The target is a Cupin 2 conserved barrel domain-containing protein from the Patescibacteria group.

Target sequence, possibly a single domain: MEKLKFPWGELIIVSTTKELSVGMDIITPGSTPDEPGTYLKKGVAIYYVIDGKGLFQNKPIKRGDLIKIKAGQKMFLKNNSRKNLKILCVYLPPYDDANIGHKNQ

Starting nanobody, numbered sequentially along its chain: DVQLVESGGGLVNPGGSLRLSCAASGRTVSDLTMGWFRQAPGKEREFVVAIFRRGITADAVSLEGRFTISRDNAKNTVYLQINSLRPEDTAVYYCASKSVTSGGYSMRPENFAYWGQGTLVTVSS

Backbone model:
């Protein structure tokens, strides 16, 4: 599987089809994959916490939690723990950097 | 269409540093996912580092962070800073960009629409 290193950790690209993309974010302690105010312009996303704990929109999340994200909703992850936070990310349509917007807080 | 022209390649000593440039025309570099690839003799073209439209960067896990991409929007140029050069870094280095409509995370060469002609970096042994 293709793996990319980011300042916040690693992304494992699990699958990409015409309809959706599946990636796994491995977020290091103290890190945030996106800036506050990040949102999807269109479509939906699903985050599933595979392992670890952290914050989504400043609310606690832990292993087994499922988060549904609609277009226009802020989607800010933070790993405020001491261990890696592993999240499976599904995007419908497939993740596209051009589909990511930013709102002031 | 995007046109990309690399420059700055040459002969360098091991342990040294080098900065490559990629001048773009036709599109603004901040509107594209821009990347650097390299191809050593007898090997496949491999991903080195990329910068997304939002400015976040990603690099190949195997390269241990010795490669840094940056961009200068005023000059419509991206740069590759290569540090702690090793003989294994000898390759033709290519600047590339994804199309405007192809924004996924994959850094496989087939996901890049526009390519420069390449610039040769030779690290003496």
């Amino acid at each position: 599987m293709e793996k990319l290193k980011f300042p916040w950790g690693e992304l494992i690209i699990v699958s990409t089809t015409k309809e959706l993309s599946v990636g796994m974010d491995i977020i290091t302690p103290g890190s945030t994959p996106d800036e506050p105010g990040t949102y999807l312009k269109k479509g939906v996303a699903i985050y599933y916490v595979i392992d670890g704990k952290g914050l989504f929109q400043n609310k606690p999340i832990k292993r087994g939690d499922l988060i549904k994200i609609k277009a226009g909703q802020k989607m800010f992850l933070k790993n405020n723990s001491r261990k890696n936070l592993k999240i499976l990310c599904v995007y419908l349509p497939p993740y596209d950097d051009a589909n990511i917007g930013h709102k002031n807080q | 269409d995007v046109q990309l022209v690399e420059s700055g390649g040459g002969l360098v000593n091991p342990g040294g540093s080098l900065r490559l440039s990629c001048a773009a025309s036709g599109r603004t570099v901040s509107d594209l996912t821009m990347g650097w690839f390299r191809q050593a003799p007898g090997k496949e073209r491999e991903f080195v580092v990329a910068i997304f439209r939002r400015g976040i960067t990603a690099d190949a896990v195997s390269l241990e962070g010795r490669f840094t991409i940056s961009r200068d929007n005023a000059k419509n140029t991206v740069y590759l800073q290569i540090n702690s050069l090793r003989p294994e870094d000898t390759a033709v280095y290519y600047c590339a960009s994804k199309s405007v409509t192809s924004g996924g995370y994959s850094m496989r060469p087939e996901n890049f629409a526009y390519w420069g002609q390449g610039t040769l970096v030779t690290v003496s042994s």

Every structure and outcome here comes from computation, not from measurement.

Swapping glycine 104 to serine in the binder's CDR3 loop yields a mutant predicted to grip the target more firmly than the starting design does. Either residue only grazes the target's Tyr95 and Asp96, but the contacts of CDR2 shift. Binder Arg53 trades a backbone hydrogen bond to target Asp97 for a salt bridge, and binder Phe52 leaves Asp97. Binder Arg54 gives up its salt bridge to target Asp34 and instead packs against and hydrogen-bonds to His102. Serine may act indirectly, by restricting the loop's shape. This mutant becomes the current lead.

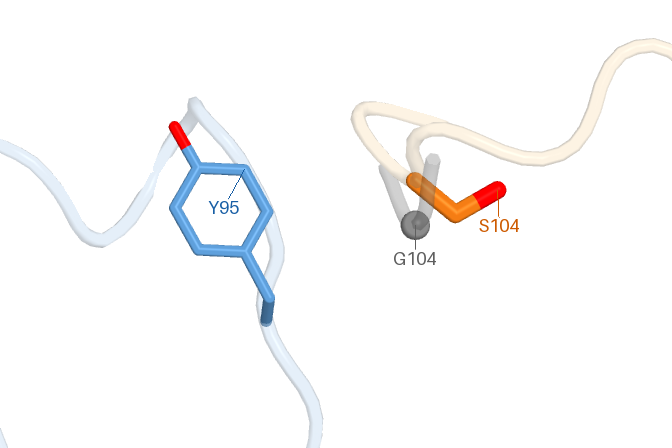
Glycine 104 to serine near target Tyr95, with the old side chain in gray, the new one in orange and the target in blue. These views use one predicted model apiece and draw its polar contacts as dashes; only those that persist from model to model count as bonds in the text.

Pairing arginine 54 to lysine with glycine 103 to proline pushes predicted binding downward. Lys54 keeps the hydrogen bond to target His102 but no longer packs against it. In CDR3, Gly103 makes backbone hydrogen bonds to target Asp96 and Asp97, whereas proline, which has no amide hydrogen to donate, merely brushes Pro94, Tyr95 and Asp96. Either swap could be responsible, and neither is kept.

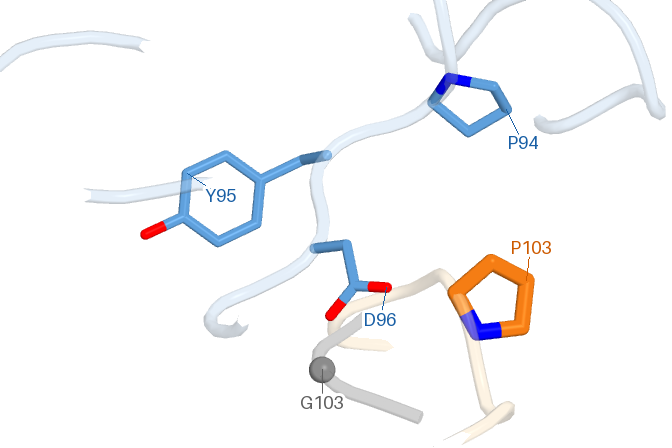
Glycine 103 to proline beside target Pro94, Tyr95 and Asp96, with the old binder overlaid on the new pose.

The arginine 53 to tryptophan mutant shows much poorer binding in the model. Tryptophan still rests against target Asp97, but its neutral ring cannot form arginine's salt bridge. This acidic stretch of the target seems to favor a positive partner, so Arg53 stays.

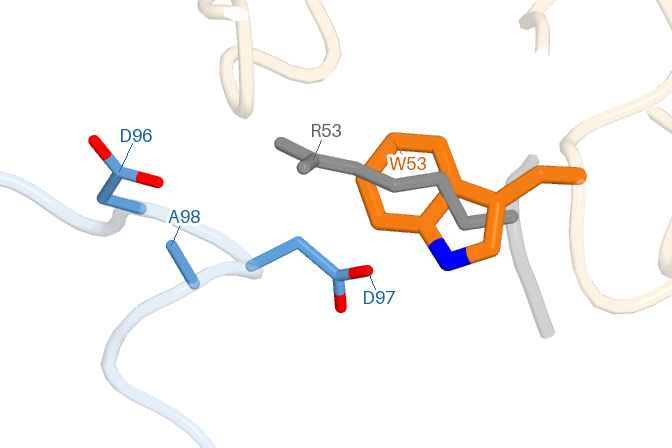
Arginine 53 to tryptophan beside target Asp96, Asp97 and Ala98.

With glycine 103 to serine alone, predicted affinity sinks below that of the current lead. Serine leans on target Asp96, and the backbone hydrogen bonds to Asp96 and Asp97 disappear. Binder Arg54 gains a salt bridge to Asp97, which apparently does not make up for them.

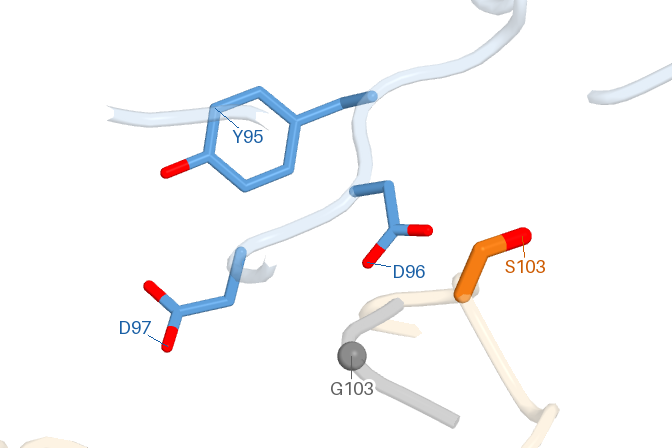
Glycine 103 to serine beside target Tyr95, Asp96 and Asp97.

After threonine 57 to isoleucine and glycine 103 to glutamine, the binder is expected to hold on about as tightly as the current lead. Position 57, in CDR2, only skims target Lys5, Phe6 and Pro7 either way. Gln103 preserves the backbone hydrogen bonds to Asp96 and Asp97, suggesting that these bonds matter more than glycine itself. Meanwhile, binder Arg53 gains hydrogen bonds to the target backbone at Asp97 and Ile100 but nears the like-charged Lys41. The swaps' separate effects are unknown, and the lead is unchanged.

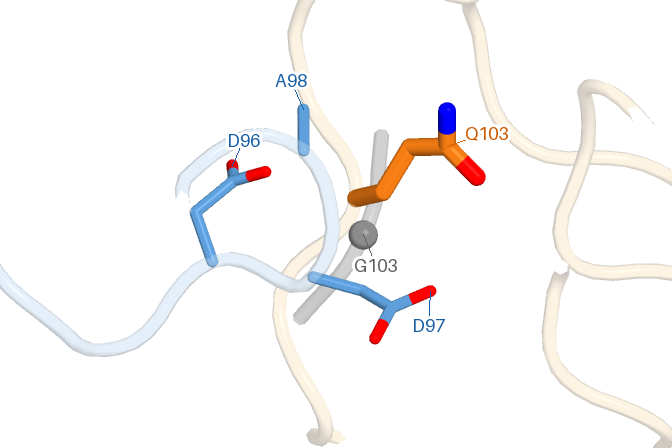
Glycine 103 to glutamine beside target Asp96, Asp97 and Ala98.

With isoleucine 56 to lysine, the modelled binder holds the target less firmly. Ile56, in CDR2, packs against target Phe6. Lysine reaches instead for a salt bridge with Asp34 and a hydrogen bond to the backbone of Pro33, while binder Arg54 loses touch with target His102. The new polar contacts, which compete with water, are probably worth less than the packing they replace.

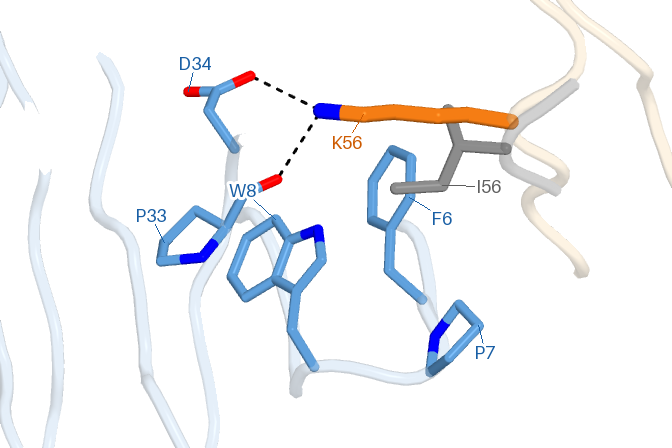
Isoleucine 56 to lysine among target Phe6, Pro7, Trp8, Pro33 and Asp34.

Swapping arginine 108 to tyrosine in CDR3 gives a binder predicted to grip less firmly than the current lead. Arginine has only marginal contact with target Glu2 in the lead, though it forms a salt bridge there in the starting design. Tyrosine packs against Glu2 but carries no charge, so the likely cost is lost electrostatic attraction.

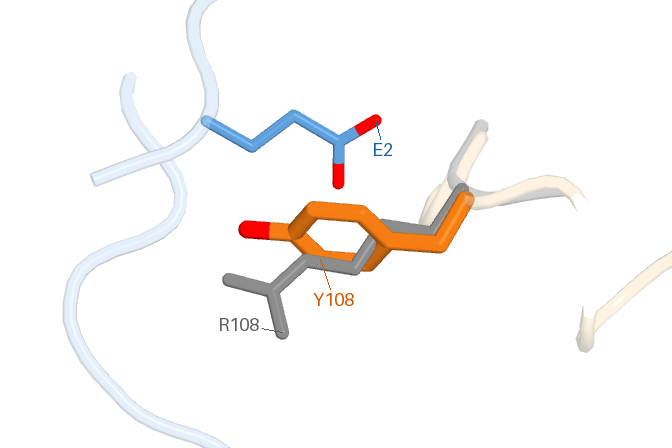
Arginine 108 to tyrosine beside target Glu2.

Tyrosine 105 to proline pushes computed binding upward. In CDR3, Tyr105 packs against target Phe6, Leu11 and Tyr95 and hydrogen-bonds to Tyr95. Proline retains only the packing on Leu11 and Tyr95, so the contacts alone do not explain the gain. A compact, nonpolar residue may sit more comfortably on this hydrophobic patch than a large aromatic one. Pro105 joins Ser104 in the current lead.

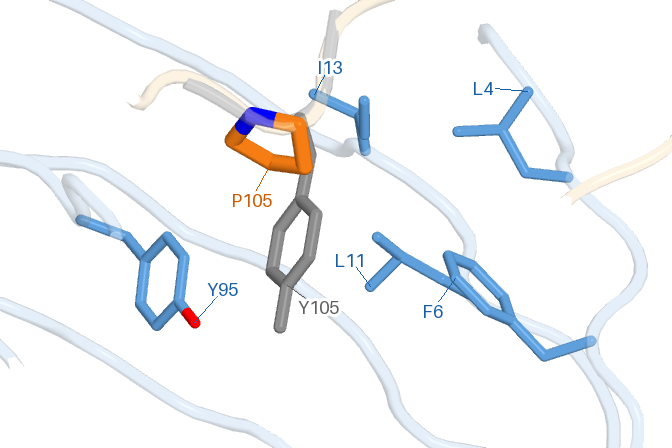
Tyrosine 105 to proline among target Leu4, Phe6, Leu11, Ile13 and Tyr95.

The serine 106 to methionine mutant shows essentially unchanged predicted binding. This CDR3 position trades a hydrogen bond to target Glu2 for packing on Ile13 and Thr16. Binder Pro105 also reaches Ile13, and binder Arg53 adds a salt bridge to target Asp96. Gains and losses may cancel, and Ser106 stays.

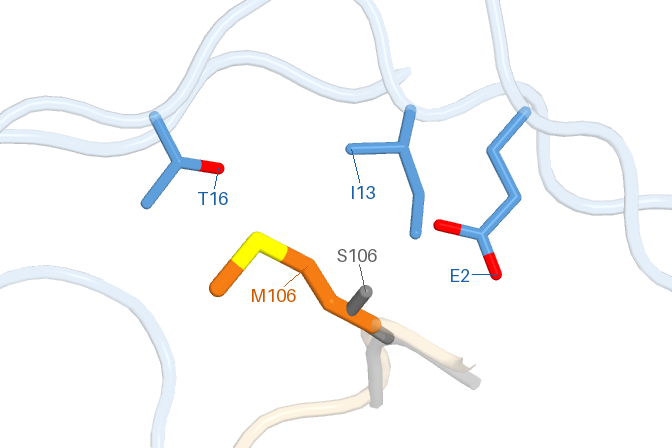
Serine 106 to methionine near target Glu2, Ile13 and Thr16.

For glycine 103 to glutamate, computed affinity falls below that of the current lead. The backbone hydrogen bonds give way to glancing contact with target Pro94, Tyr95 and Asp96, and binder Pro105 slips off target Leu11. Repulsion from the nearby aspartates could contribute, although neutral serine loses the same bonds.

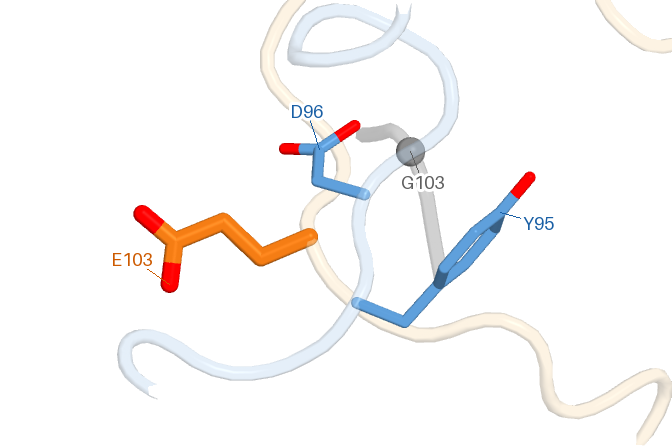
Glycine 103 to glutamate beside target Tyr95 and Asp96, with the old binder overlaid on the new pose.

After glycine 103 to asparagine, the binder is predicted to hold on more loosely than the current lead. Asparagine packs against target Asp96 without making glycine's backbone hydrogen bonds. Its side-chain amide resembles glutamine's, so that group alone is apparently not enough to preserve them.

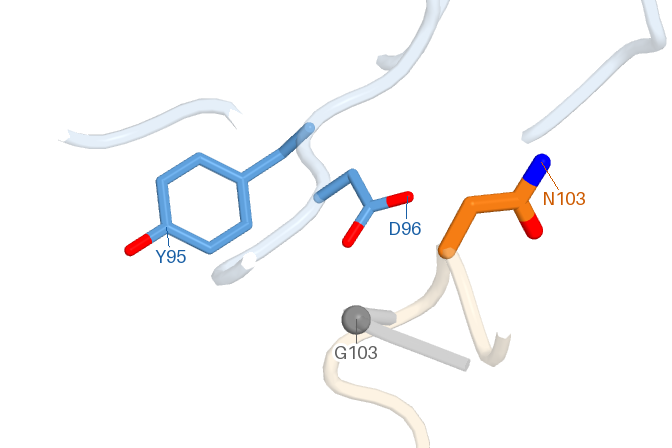
Glycine 103 to asparagine beside target Tyr95 and Asp96, with the old binder overlaid on the new pose.

With glycine 103 to alanine, the modelled binder holds the target far less firmly. Alanine likewise rests on target Asp96 in place of the backbone hydrogen bonds, and binder Arg54 also lets go of target His102. Since a mere methyl group does this while the larger glutamine is tolerated in its double mutant, backbone placement is a likelier explanation than size.

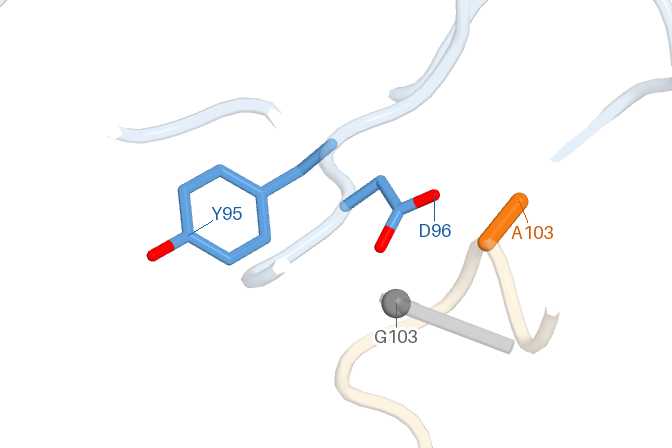
Glycine 103 to alanine beside target Tyr95 and Asp96, with the old binder overlaid on the new pose.

Swapping isoleucine 56 to valine yields a binder expected to grip about as firmly as the current lead. Isoleucine now packs against target Phe6 and Pro7, while the shorter valine reaches only Phe6. Together with the lysine mutant, this points to nonpolar contact with Phe6 as the position's main job. Ile56 stays.

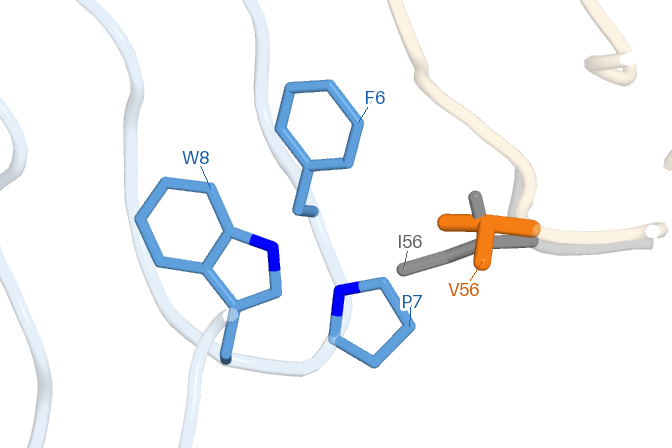
Isoleucine 56 to valine beside target Phe6, Pro7 and Trp8.

Proline 105 to valine leaves predicted binding about where it is. Valine keeps the contact with target Leu11 and exchanges Tyr95 for Ile13. Proline's advantage over tyrosine therefore seems to owe more to being small and nonpolar than to its rigid ring. The lead keeps Pro105.

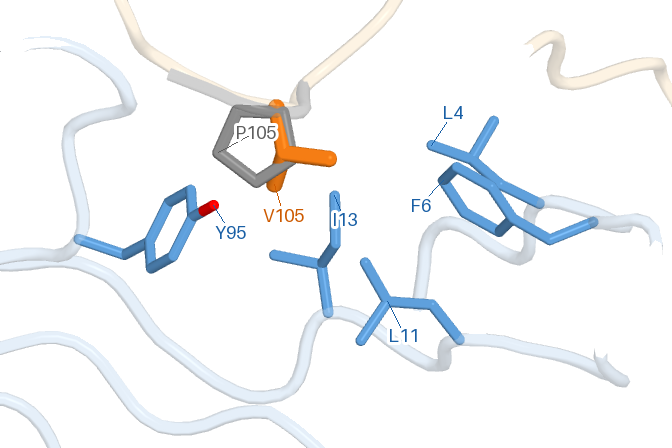
Proline 105 to valine among target Leu4, Phe6, Leu11, Ile13 and Tyr95.

The mutant combining threonine 57 to valine with serine 104 to lysine shows similar modelled binding to the current lead. Both positions remain on the fringe, with Val57 skimming target Lys5, Phe6 and Pro7, and Lys104 skimming Pro94, Tyr95 and Asp96. Binder Arg53 again bridges to target Asp96 and binder Pro105 touches target Ile13, without evident benefit. Neither swap is carried forward.

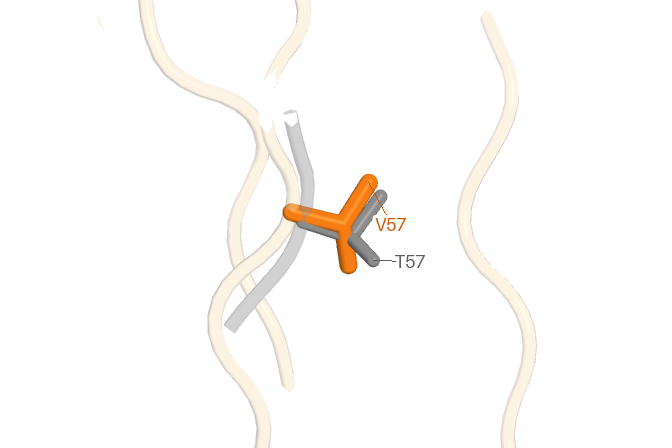
Threonine 57 to valine, with no target residue near enough to draw.

With serine 104 to aspartate, predicted affinity stays level with that of the current lead. Like serine, aspartate hardly meets target Tyr95 and Asp96, and the only new contact is between binder Pro105 and target Ile13. Charge seems to matter little at position 104, which fits an indirect role in shaping the loop.

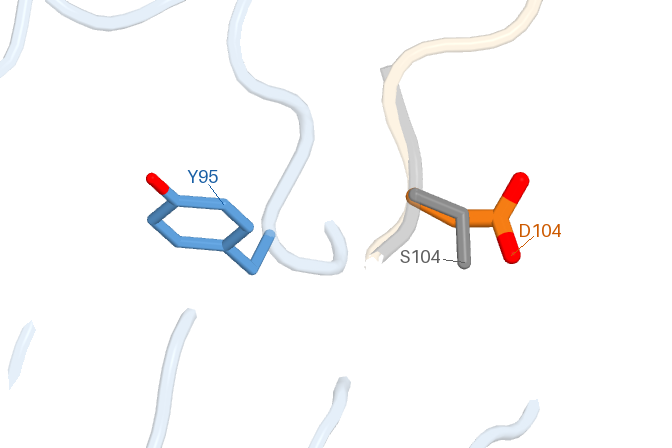
Serine 104 to aspartate near target Tyr95.

After serine 104 to asparagine and serine 106 to arginine, the binder is computed to hold on about as tightly as the current lead. Asn104 remains peripheral. Arg106 replaces serine's hydrogen bond to target Glu2 with a salt bridge, packs on Ile13 and hydrogen-bonds to Thr16, while binder Arg53 bridges to target Asp96. The richer contacts bring no clear gain, perhaps because pinning down a long, flexible side chain has its own cost. Both serines stay.

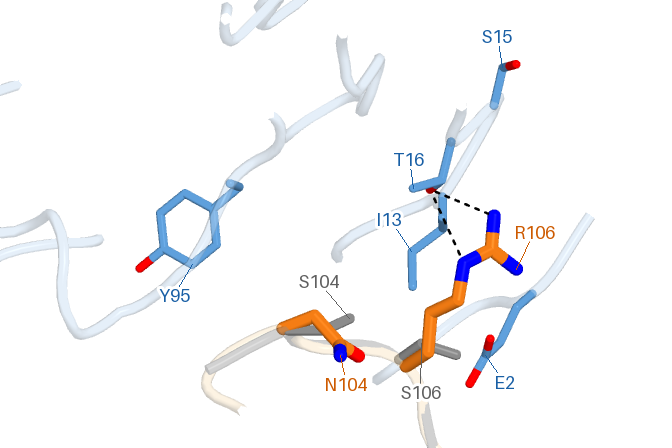
Serine 106 to arginine and serine 104 to asparagine near target Glu2, Ile13, Ser15, Thr16 and Tyr95.

With glycine 103 to serine, now in the lead that carries Pro105, the binder is predicted to hold the target far less firmly. As before, serine packs on target Asp96 and loses the backbone hydrogen bonds. This time binder Arg54 gains no salt bridge, which may partly explain the steeper drop.

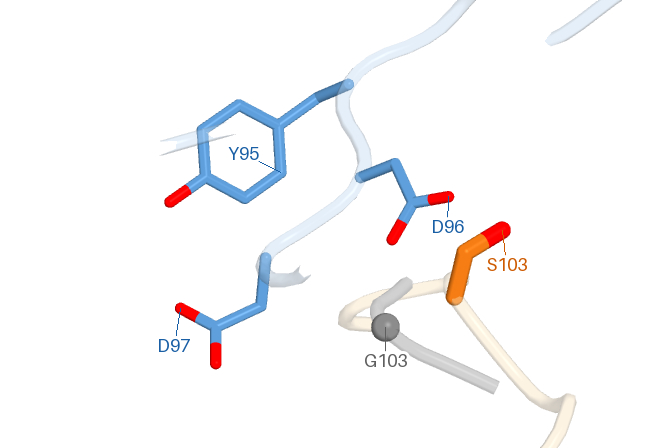
Glycine 103 to serine beside target Tyr95, Asp96 and Asp97.

Swapping valine 100 to proline together with serine 102 to aspartate, both in CDR3, yields a binder predicted to grip more firmly than the current lead. Position 100 makes no lasting target contact before or after. Ser102 only grazes target Asp96, and Asp102 brings a like charge close to it, which is normally unfavorable. Binder Arg53 gains a salt bridge to Asp96 and binder Pro105 packs on target Ile13, but these contacts also appear in mutants that bring no gain. The contacts thus leave the improvement unexplained. A better-organized loop is one possibility, though neither swap can be credited alone. Both are kept.

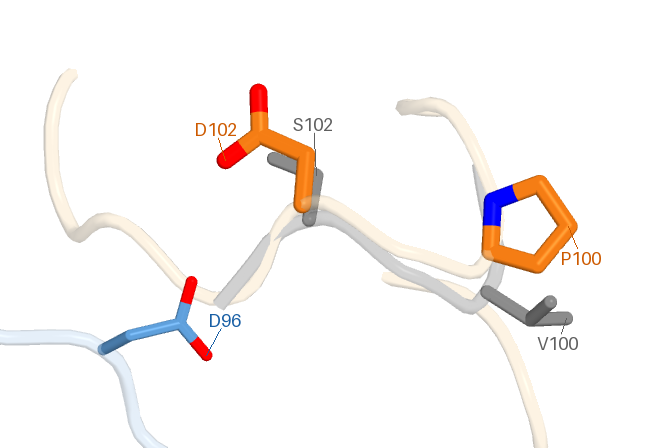
Serine 102 to aspartate and valine 100 to proline, shown with target Asp96.

This mutant is the best design overall. It carries valine 100 to proline, serine 102 to aspartate, glycine 104 to serine and tyrosine 105 to proline. Its interface is modelled with confidence, and its predicted binding is far stronger than that of the starting nanobody.

Final sequence: DVQLVESGGGLVNPGGSLRLSCAASGRTVSDLTMGWFRQAPGKEREFVVAIFRRGITADAVSLEGRFTISRDNAKNTVYLQINSLRPEDTAVYYCASKSPTDGSPSMRPENFAYWGQGTLVTVSS

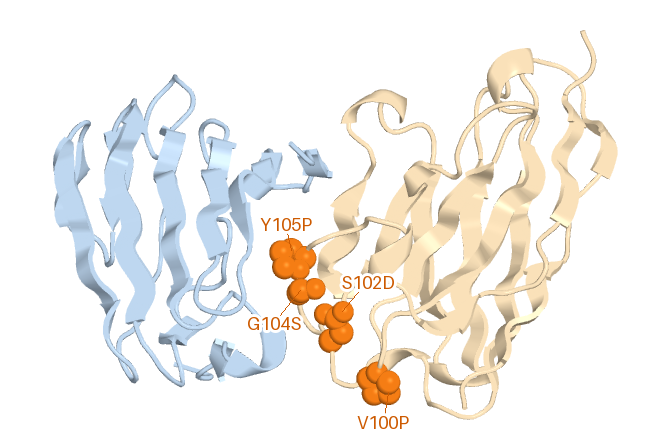
The final complex, with the target in pale blue, the binder in pale orange and the side chains that differ from the start as orange spheres.

Against this target, the predictions favor a binder that engages the acidic Asp96 and Asp97 with both charge and backbone. That means arginine at binder position 53 and a main chain at 103 placed to hydrogen-bond, most dependably with glycine. Binder Arg54 supports this by contacting target Glu35 and His102, and a positive residue at binder position 108 suits target Glu2.

On the hydrophobic surface, the predictions favor modestly sized nonpolar side chains: isoleucine or valine at 56 against target Phe6, and proline or valine at 105 against the patch formed by Leu11, Ile13 and Tyr95. Binder Phe47, Phe52, Ala58, Val61 and Met107 pack around target Leu4 and Phe6, and binder Asp59 pairs its backbone with that of target Lys5, though none of these positions is varied here. Binder positions 57, 104 and 106 appear tolerant, with serine preferred over glycine at 104, and Pro100 and Asp102 are favored as a pair.

The predictions argue against replacing the arginines at 53 or 108 with aromatic residues, putting lysine at 56, keeping the bulky tyrosine at 105, or making any swap at 103 that breaks its backbone hydrogen bonds.